Minibinder design against the type 11 methyltransferase of Leptotrichia wadei

Target sequence: MKKDGIFITQQIGAENDRERVEILLPEYKDLPYSEHYLNIKQQEISEQGFEILESGETFQPIKFSDTVALVWFAKIIEWEFPNFSVKSHLDNLYKIQEIIEANGAVEGRIHRFYIVGKKI

Starting binder, 90 residues: QRPDERLEVTVLSRTASEIRLLVRAYLVDDDDEILLYERRVTVKRKDGVPVYIELRNGFGLMDMNFLLDPEDATLTVITPSGKSYTLDLN

A model of the two together, with the target as the first chain:
């Protein structure tokens, strides 16, 4: 990228949907995309010769009250739910359903961040 | 194996001071396309030179990168799988 070029990245953070992934996929011990944190990515971008103009990071609570919707979601964004299938994870889906029945929803977080840099 | 992505960039308007865009990205799964990212993007221009971009109303279930090159007057939009679209801002 040439000097004065502007780079913007919007990324899904490492803690996105982590609580439900830990219930649904307990065999998956590491966070997907473990380097997706603002401080880590901002440092990497700075080291590549960018001045950081702006950045932000949020952890927004979200609730799911429908296990069928969660299954649909997991099939669509399969990189966040590696090796998921209804057949292989049915017992864990019942655990999520039990939480929904007890609490009205299963909770999660939307973890997002962005960085705006200018090439020095 | 990761499913394919399709990137779509539409110019909504061009004025002397800004270019407004709609950026969409789809997950391609067999015969279906599922919209995973949609955002309005505004490229700001000063004296005919693009100087900044703003990401406005939209949603995203995937990462997205934007590269504004003021000298070449281009905007490149890049998906996580490396699909890209380069728009001439002139």
């Amino acid at each position: 990228m040439k000097k004065d070029g502007i780079f913007i990245t919007q990324q899904i953070g490492a803690e996105n949907d982590r609580e439900r992934v830990e219930i649904l996929l307990p065999e998956y011990k590491d966070l997907p995309y473990s380097e997706h944190y603002l401080n880590i990515k901002q440092q990497e971008i700075s080291e590549q010769g960018f001045e950081i103009l702006e950045s932000g990071e949020t952890f927004q609570p979200i609730k799911f009250s429908d296990t069928v919707a969660l299954v649909w979601f997991a099939k669509i964004i399969e990189w966040e739910f590696p090796n998921f299938s209804v057949k292989s994870h049915l017992d864990n889906l019942y655990k999520i359903q039990e939480i929904i029945e007890a609490n009205g929803a299963v909770e999660g977080r939307i973890h997002r961040f962005y960085i705006v840099g200018k090439k020095i | 194996q990761r499913p394919d992505e399709r990137l779509e960039v539409t110019v909504l308007s061009r004025t002397a001071s800004e270019i407004r865009l709609l950026v969409r990205a789809y997950l391609v799964d067999d015969d279906d396309e599922i919209l995973l990212y949609e955002r309005r993007v505004t490229v700001k221009r000063k004296d005919g030179v693009p100087v900044y971009i703003e990401l406005r109303n939209g949603f995203g279930l995937m990462d997205m990168n934007f590269l504004l090159d003021p000298e070449d007057a281009t905007l490149t939009v890049i998906t996580p799988s490396g699909k890209s679209y380069t728009l001439d801002l002139n």

All structures and outcomes described here are computed predictions, and none has been verified by experiment.

Trial 1. With asparagine in place of the binder's Leu68 and threonine in place of Asp69, the variant is predicted to bind far more weakly than the starting design. Both positions lie on binder strand 5. Leu68 pairs its backbone with target Ile6 and rests against that residue, while Asp69 only grazes target Lys2. The variant has no reliable placement on the target, so its contacts are unknown. Losing a hydrophobic partner for Ile6 is a plausible cause, but the two mutations cannot be judged separately. Neither is kept.

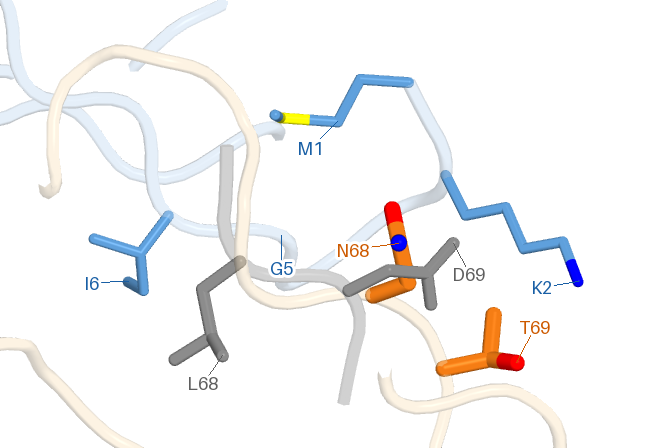
Asparagine for Leu68 and threonine for Asp69, laid onto the earlier design's pose near target Met1, Lys2, Gly5 and Ile6, with old side chains gray, new ones orange and target residues blue. In every panel, a dashed line is a polar contact in that particular model; the discussion ignores those that don't recur across predictions.

Trial 2. According to the model, histidine in place of Leu27 together with alanine in place of Phe66 likely diminishes binding severely. Leu27, on binder strand 2, makes only glancing contact with Ile76 in a target helix. Phe66, on strand 5, pairs its backbone with target Ile8 and lays its ring against it. This variant also fails to settle into a credible pose. Alanine removes most of the hydrophobic surface that meets Ile8, which makes it the likelier cause, though histidine may contribute. Both mutations are dropped.

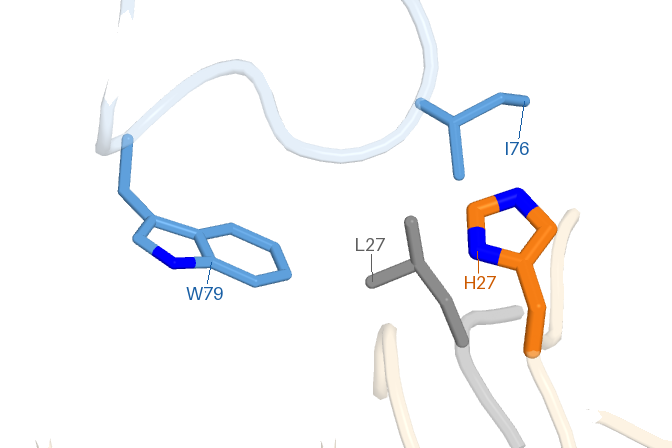
Histidine for Leu27, laid onto the earlier design's pose near target Ile76 and Trp79.

Trial 3. The interaction made with valine in place of Leu61 and glutamine in place of Phe66 is predicted to lose much of its strength against the starting design. Leu61 sits in a binder loop, just brushing target Ile12, Trp79 and Arg112. The model cannot place the variant with confidence. Glutamine is longer than alanine, but its polar amide is a poor match for target Ile8. The result suggests that position 66 needs hydrophobic bulk, although a second mutation again clouds the reading. The starting design remains the best design so far.

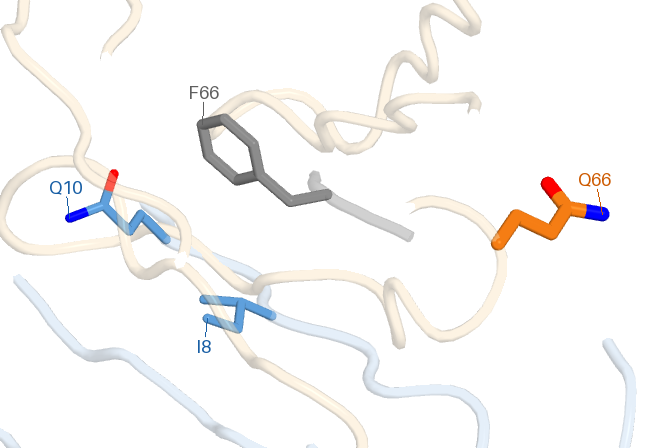
Glutamine for Phe66, laid onto the earlier design's pose near target Ile8 and Gln10.

Trial 4. At a glance, lysine in place of Arg39 seems neutral for predicted binding. From binder strand 3, the arginine lies against target Gln10 and hydrogen bonds to it. Lysine keeps the positive charge but hardly reaches Gln10. Since the bond disappears at no evident cost, it probably adds little on balance. The mutation is not carried forward.

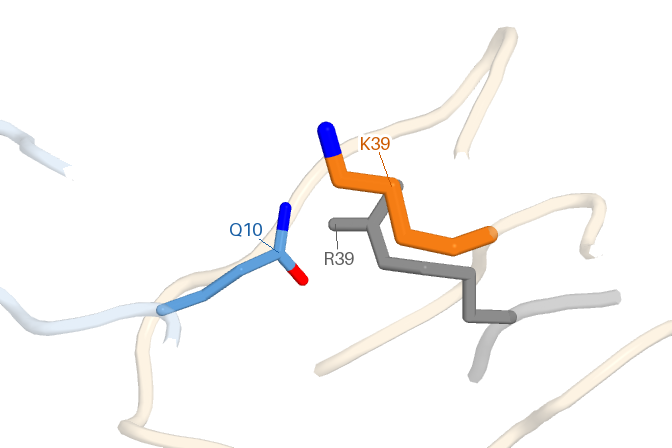
Lysine for Arg39, with target Gln10.

Trial 5. If the binder takes on glutamine in place of Gly60 and phenylalanine in place of Leu67, its predicted engagement with the target is enhanced. Gly60, on strand 4, offers only a backbone hydrogen bond to target Arg112. Glutamine keeps that bond and adds a side chain that lies against target Ile12 and Arg112. On strand 5, Leu67 touches target Met1 and Phe7, whereas phenylalanine covers Met1, Gly5 and Ile6. Binder Asn65 loses its close fit against target Thr9. The larger side chains probably bury more surface, though the credit cannot be divided between them. This variant becomes the best design so far.

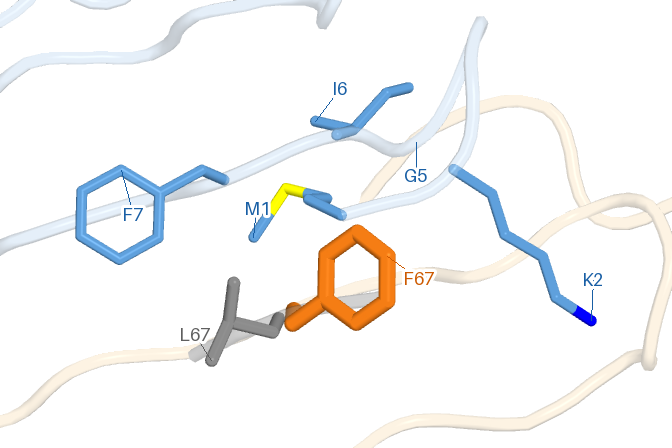
Phenylalanine for Leu67, with target Met1, Lys2, Gly5, Ile6 and Phe7.

Trial 6. For leucine in place of Arg2 and serine in place of Met64, predicted binding moves neither up nor down. In the best design so far, the binder's loop residue Arg2 forms a salt bridge with target Glu78 and leans on Trp79. Leucine makes no lasting contact. Serine, on strand 5, preserves the backbone pairing of Met64 with target Gln10, a bond that needs no particular side chain. Elsewhere, binder Met62 reaches Trp79, Tyr37 loses its hydrogen bond to Gln10, and Phe66 loses its packing with Ile8. The Met62 contact may offset some of these losses, but the contacts do not fully explain the even result. Neither mutation is kept.

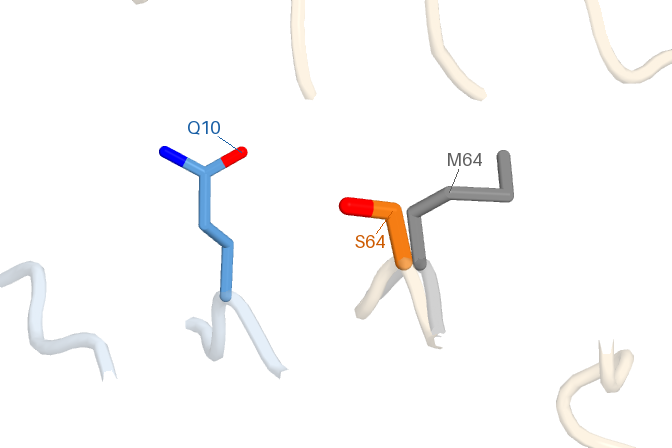
Serine for Met64, with target Gln10.

Trial 7. With tyrosine in place of Leu27, the variant and the best design so far are predicted to bind about equally. The leucine on binder strand 2 skims target Ile76, and the tyrosine skims Glu78 instead. One marginal contact replaces another, which suggests that this position lies at the fringe of the interface. Leucine stays.

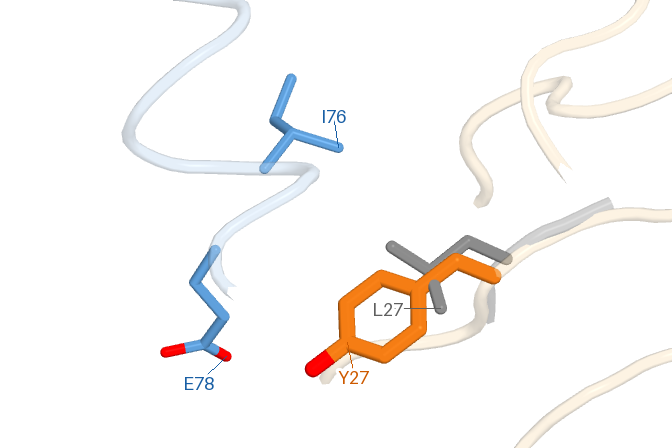
Tyrosine for Leu27, with target Ile76 and Glu78.

Trial 8. The model indicates that serine in place of Asp63 with methionine in place of Phe66 likely has little effect on binding. Asp63, in the binder loop before strand 5, sits against target Gln11 and hydrogen bonds to the backbone of Ile12. Serine does both and also bonds to Gln11, so the negative charge appears dispensable. Methionine retains the backbone pairing and side-chain contact with target Ile8, suggesting that a sizeable hydrophobic residue can serve without a ring. Binder Leu27 now settles against Ile76, while Arg2 leaves Trp79 and Arg39 loses its bond to Gln10. The pair is not carried forward.

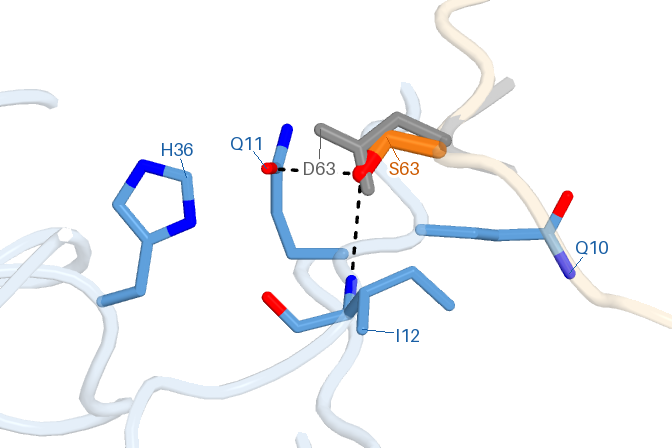
Serine for Asp63, with target Gln10, Gln11, Ile12 and His36.

Trial 9. The interaction made with threonine in place of Tyr37 and valine in place of Leu61 is predicted to lose strength against the best design so far. Tyr37 reaches from binder strand 3 to hydrogen bond with target Gln10. Threonine also has a hydroxyl, but it is much shorter and makes no persistent contact. In the binder's loop, Leu61 by now rests on target Phe73, and valine meets Ile77 instead. Binder Gln60 gains contact with Gln10. Either shortened side chain could account for the decline, especially as the Tyr37 bond also disappears in trial 6 without a net penalty. Both mutations are discarded.

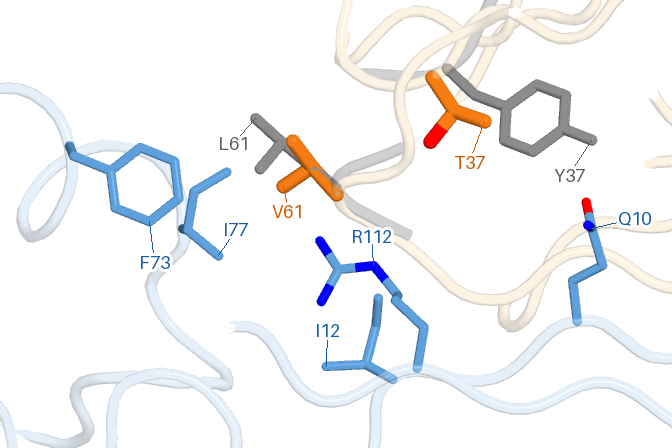
Valine for Leu61 and threonine for Tyr37, with target Gln10, Ile12, Phe73, Ile77 and Arg112.

Trial 10. On a quick look, arginine in place of Asp63 seems to hurt predicted binding badly. Arginine still touches target Gln11 from the binder's loop, but the hydrogen bond to the Ile12 backbone is gone. Binder Asn65 regains its fit against Thr9, evidently without making up the loss. Aspartate and serine both hold the Ile12 bond, and both are short and able to accept a hydrogen bond. The long, positively charged arginine side chain is a donor and probably cannot fill the same role. Aspartate stays.

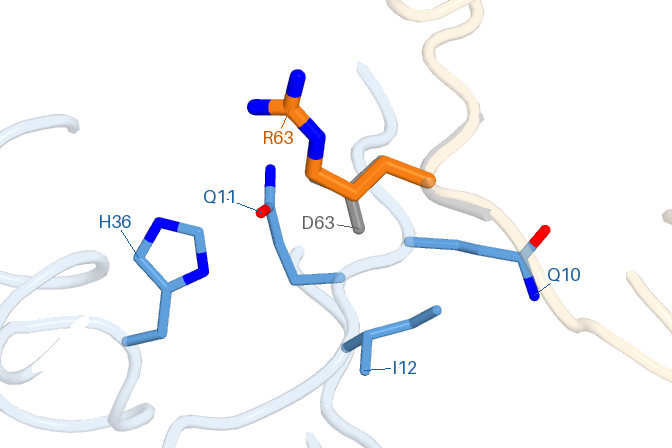
Arginine for Asp63, with target Gln10, Gln11, Ile12 and His36.

Trial 11. If the binder takes on asparagine in place of Arg39 and lysine in place of Met64, its engagement with the target will likely be greatly impaired. Asparagine, on strand 3, still hydrogen bonds to target Gln10 but no longer lies against it. Lysine, on strand 5, keeps the backbone pairing with Gln10 and adds a further hydrogen bond and close contact there. Binder Gln60 also meets Gln10 and Met62 meets Trp79, while Arg2 leaves Trp79, Tyr37 loses its bond to Gln10, and Phe67 leaves Gly5. The contacts do not readily explain so large a fall. One possibility is that the lysine's charge is poorly accommodated among the residues surrounding Gln10. Neither mutation is kept.

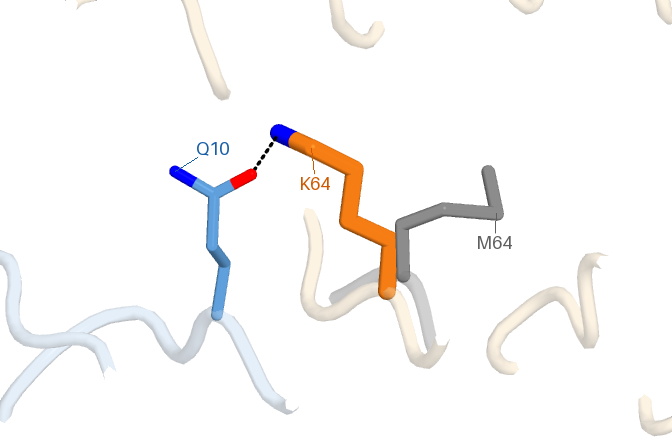
Lysine for Met64, with target Gln10.

Trial 12. For serine in place of Arg39, the predicted direction of binding is upward. The small side chain on binder strand 3 gives up all of the arginine's contact with target Gln10, and Asn57 on strand 4 forms a hydrogen bond to Gln10 instead. Serine may leave room for this neighbor to reach the target. That would fit the earlier variants, since neither the long lysine nor the asparagine, which binds Gln10 itself, brings in Asn57. This variant becomes the best design so far.

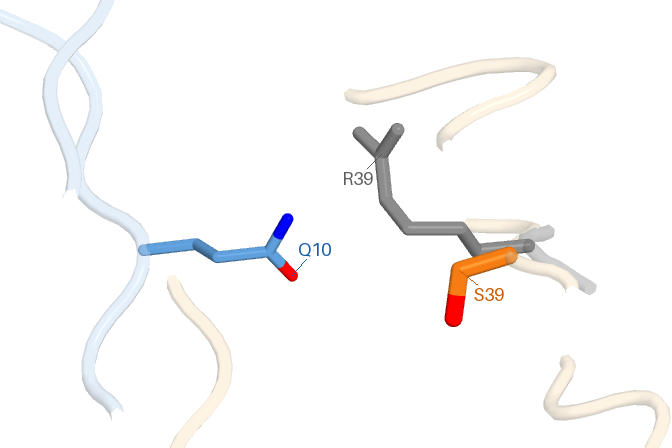
Serine for Arg39, with target Gln10.

Trial 13. With phenylalanine in place of Leu27, the variant is predicted to bind about as well as the best design so far. At this stage the leucine on binder strand 2 rests against target Ile76, and the phenylalanine finds no stable contact. As with tyrosine, an aromatic ring brings no benefit, and the lost Ile76 contact appears to be worth little. Leucine is retained.

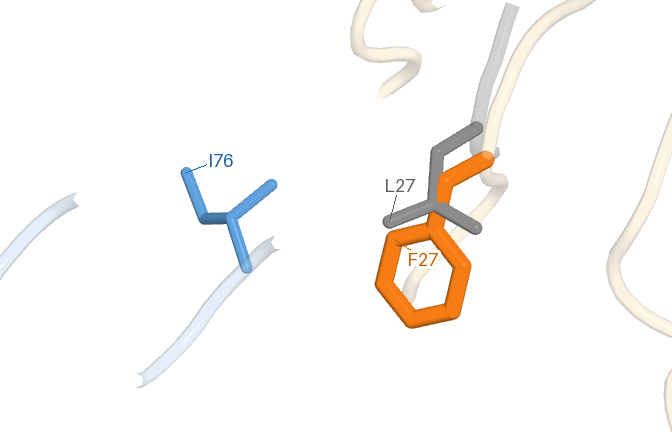
Phenylalanine for Leu27, with target Ile76.

Trial 14. In the model, lysine in place of Asp29 with tryptophan in place of Phe66 likely enhances binding. Asp29, on binder strand 2, has no regular partner on the target. Lysine reaches a target helix, forming a salt bridge with Glu78 and a hydrogen bond to the backbone of Lys75, so the charge reversal appears well suited to this spot. On strand 5, tryptophan keeps the backbone pairing and hydrophobic contact with target Ile8. It also gains a hydrogen bond to Gln10, presumably through the ring NH that phenylalanine lacks. Either mutation or both could supply the gain, and both enter the best design so far.

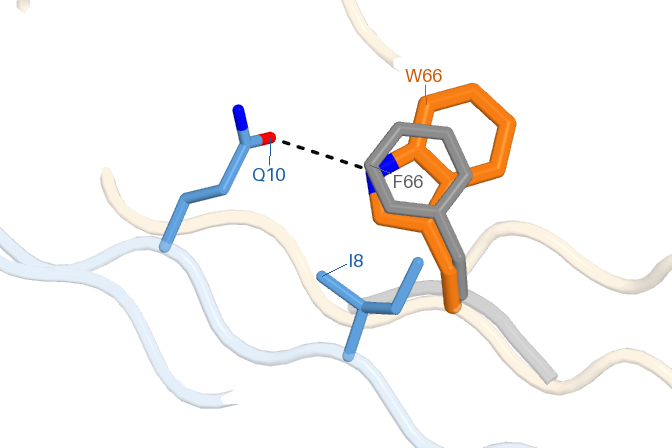
Tryptophan for Phe66, with target Ile8 and Gln10.

Trial 15. The interaction made with valine in place of Ile53 and phenylalanine in place of Asn65 is predicted to keep the strength of the best design so far. Valine, on binder strand 4, touches target Ile8 as isoleucine does. On strand 5, Asn65 lies against target Phe7 and hydrogen bonds to Thr9. Phenylalanine contacts both but cannot make that bond, while binder Met64 gains a backbone hydrogen bond to Thr9. The exchange of polar for hydrophobic contact seems roughly even, and neither mutation is adopted.

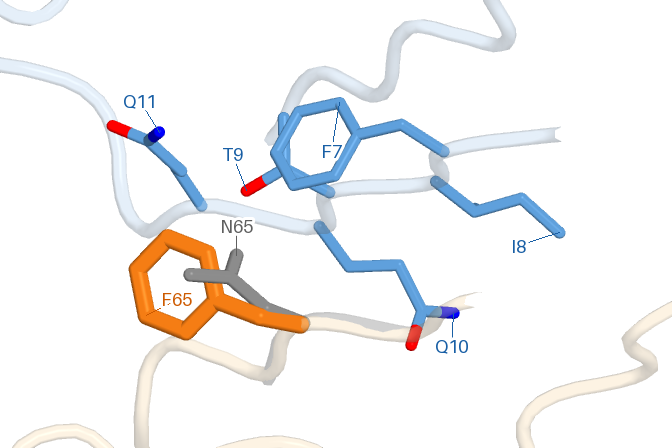
Phenylalanine for Asn65, with target Phe7, Ile8, Thr9, Gln10 and Gln11.

Trial 16. In brief, methionine in place of Gln60 with isoleucine in place of Leu68 seems to leave predicted binding unchanged. Methionine, on binder strand 4, keeps the glutamine's contacts with target Ile12 and Arg112, including the backbone hydrogen bond, and extends to Gln10 and Gln11. Isoleucine, on strand 5, preserves both the pairing and the hydrophobic contact with target Ile6. Binder Leu55 loses touch with Ile8, which may cancel any gain at position 60. The pair is not kept.

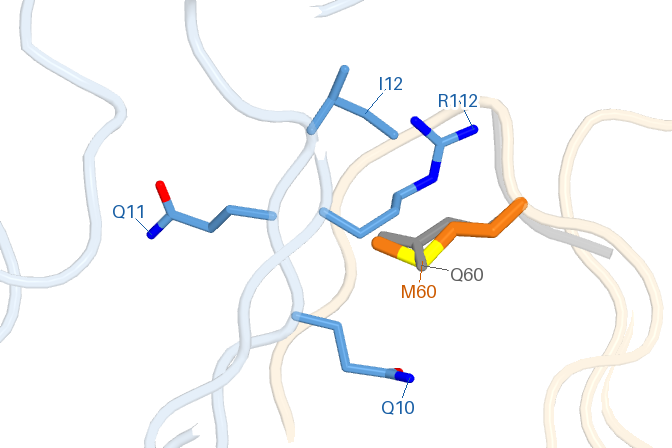
Methionine for Gln60, with target Gln10, Gln11, Ile12 and Arg112.

The best design overall is the variant from trial 14. It differs from the start by Lys29, Ser39, Gln60, Trp66 and Phe67, and it is predicted to bind far better, with a confidently modelled interface.

Final sequence: QRPDERLEVTVLSRTASEIRLLVRAYLVKDDDEILLYESRVTVKRKDGVPVYIELRNGFQLMDMNWFLDPEDATLTVITPSGKSYTLDLN

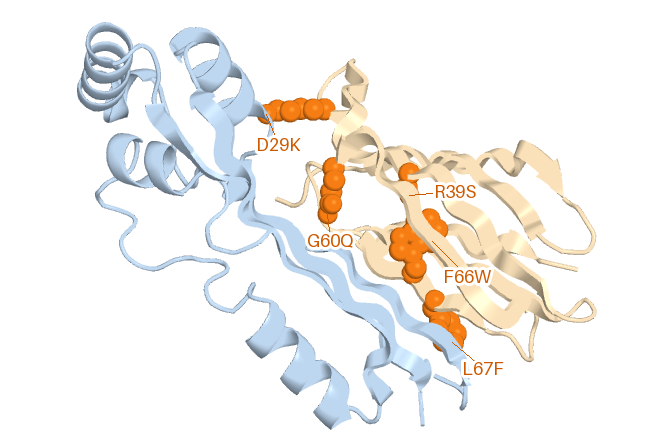
The whole final complex, with the target pale blue, the binder pale orange and the side chains that differ from the start as orange spheres.

The predictions favor a binder that pairs with the target's N-terminal strand, with the backbones of binder residues 64, 66 and 68 bonded to target Gln10, Ile8 and Ile6. Position 66 suits a large hydrophobic side chain, and the best design uses tryptophan, which also bonds to Gln10. Leucine or isoleucine at 68 covers Ile6, while Ile53 and Leu55 help enclose Ile8. At one end of the pairing, binder Phe67 covers target Met1 and Gly5, and Asp72 forms a salt bridge with Lys2. At the other, glutamine or methionine at 60 lies against target Ile12 and Arg112, and a short acceptor such as aspartate or serine at 63 holds the Ile12 backbone.

Around target Gln10, the predictions favor hydrogen bonds from binder Tyr37 and Asn57, with a small serine at 39. On the target's helical patch, binder Ile34 and Leu36 meet Ile76 and Trp79, and a positive charge at 29 complements Glu78. Aromatic rings at 27 offer no expected gain. The clearest mutation to avoid is arginine at 63. Alanine or glutamine at 66, asparagine at 68, lysine at 64 and shorter side chains at 37 and 61 are also suspect, although each is tested only alongside another mutation.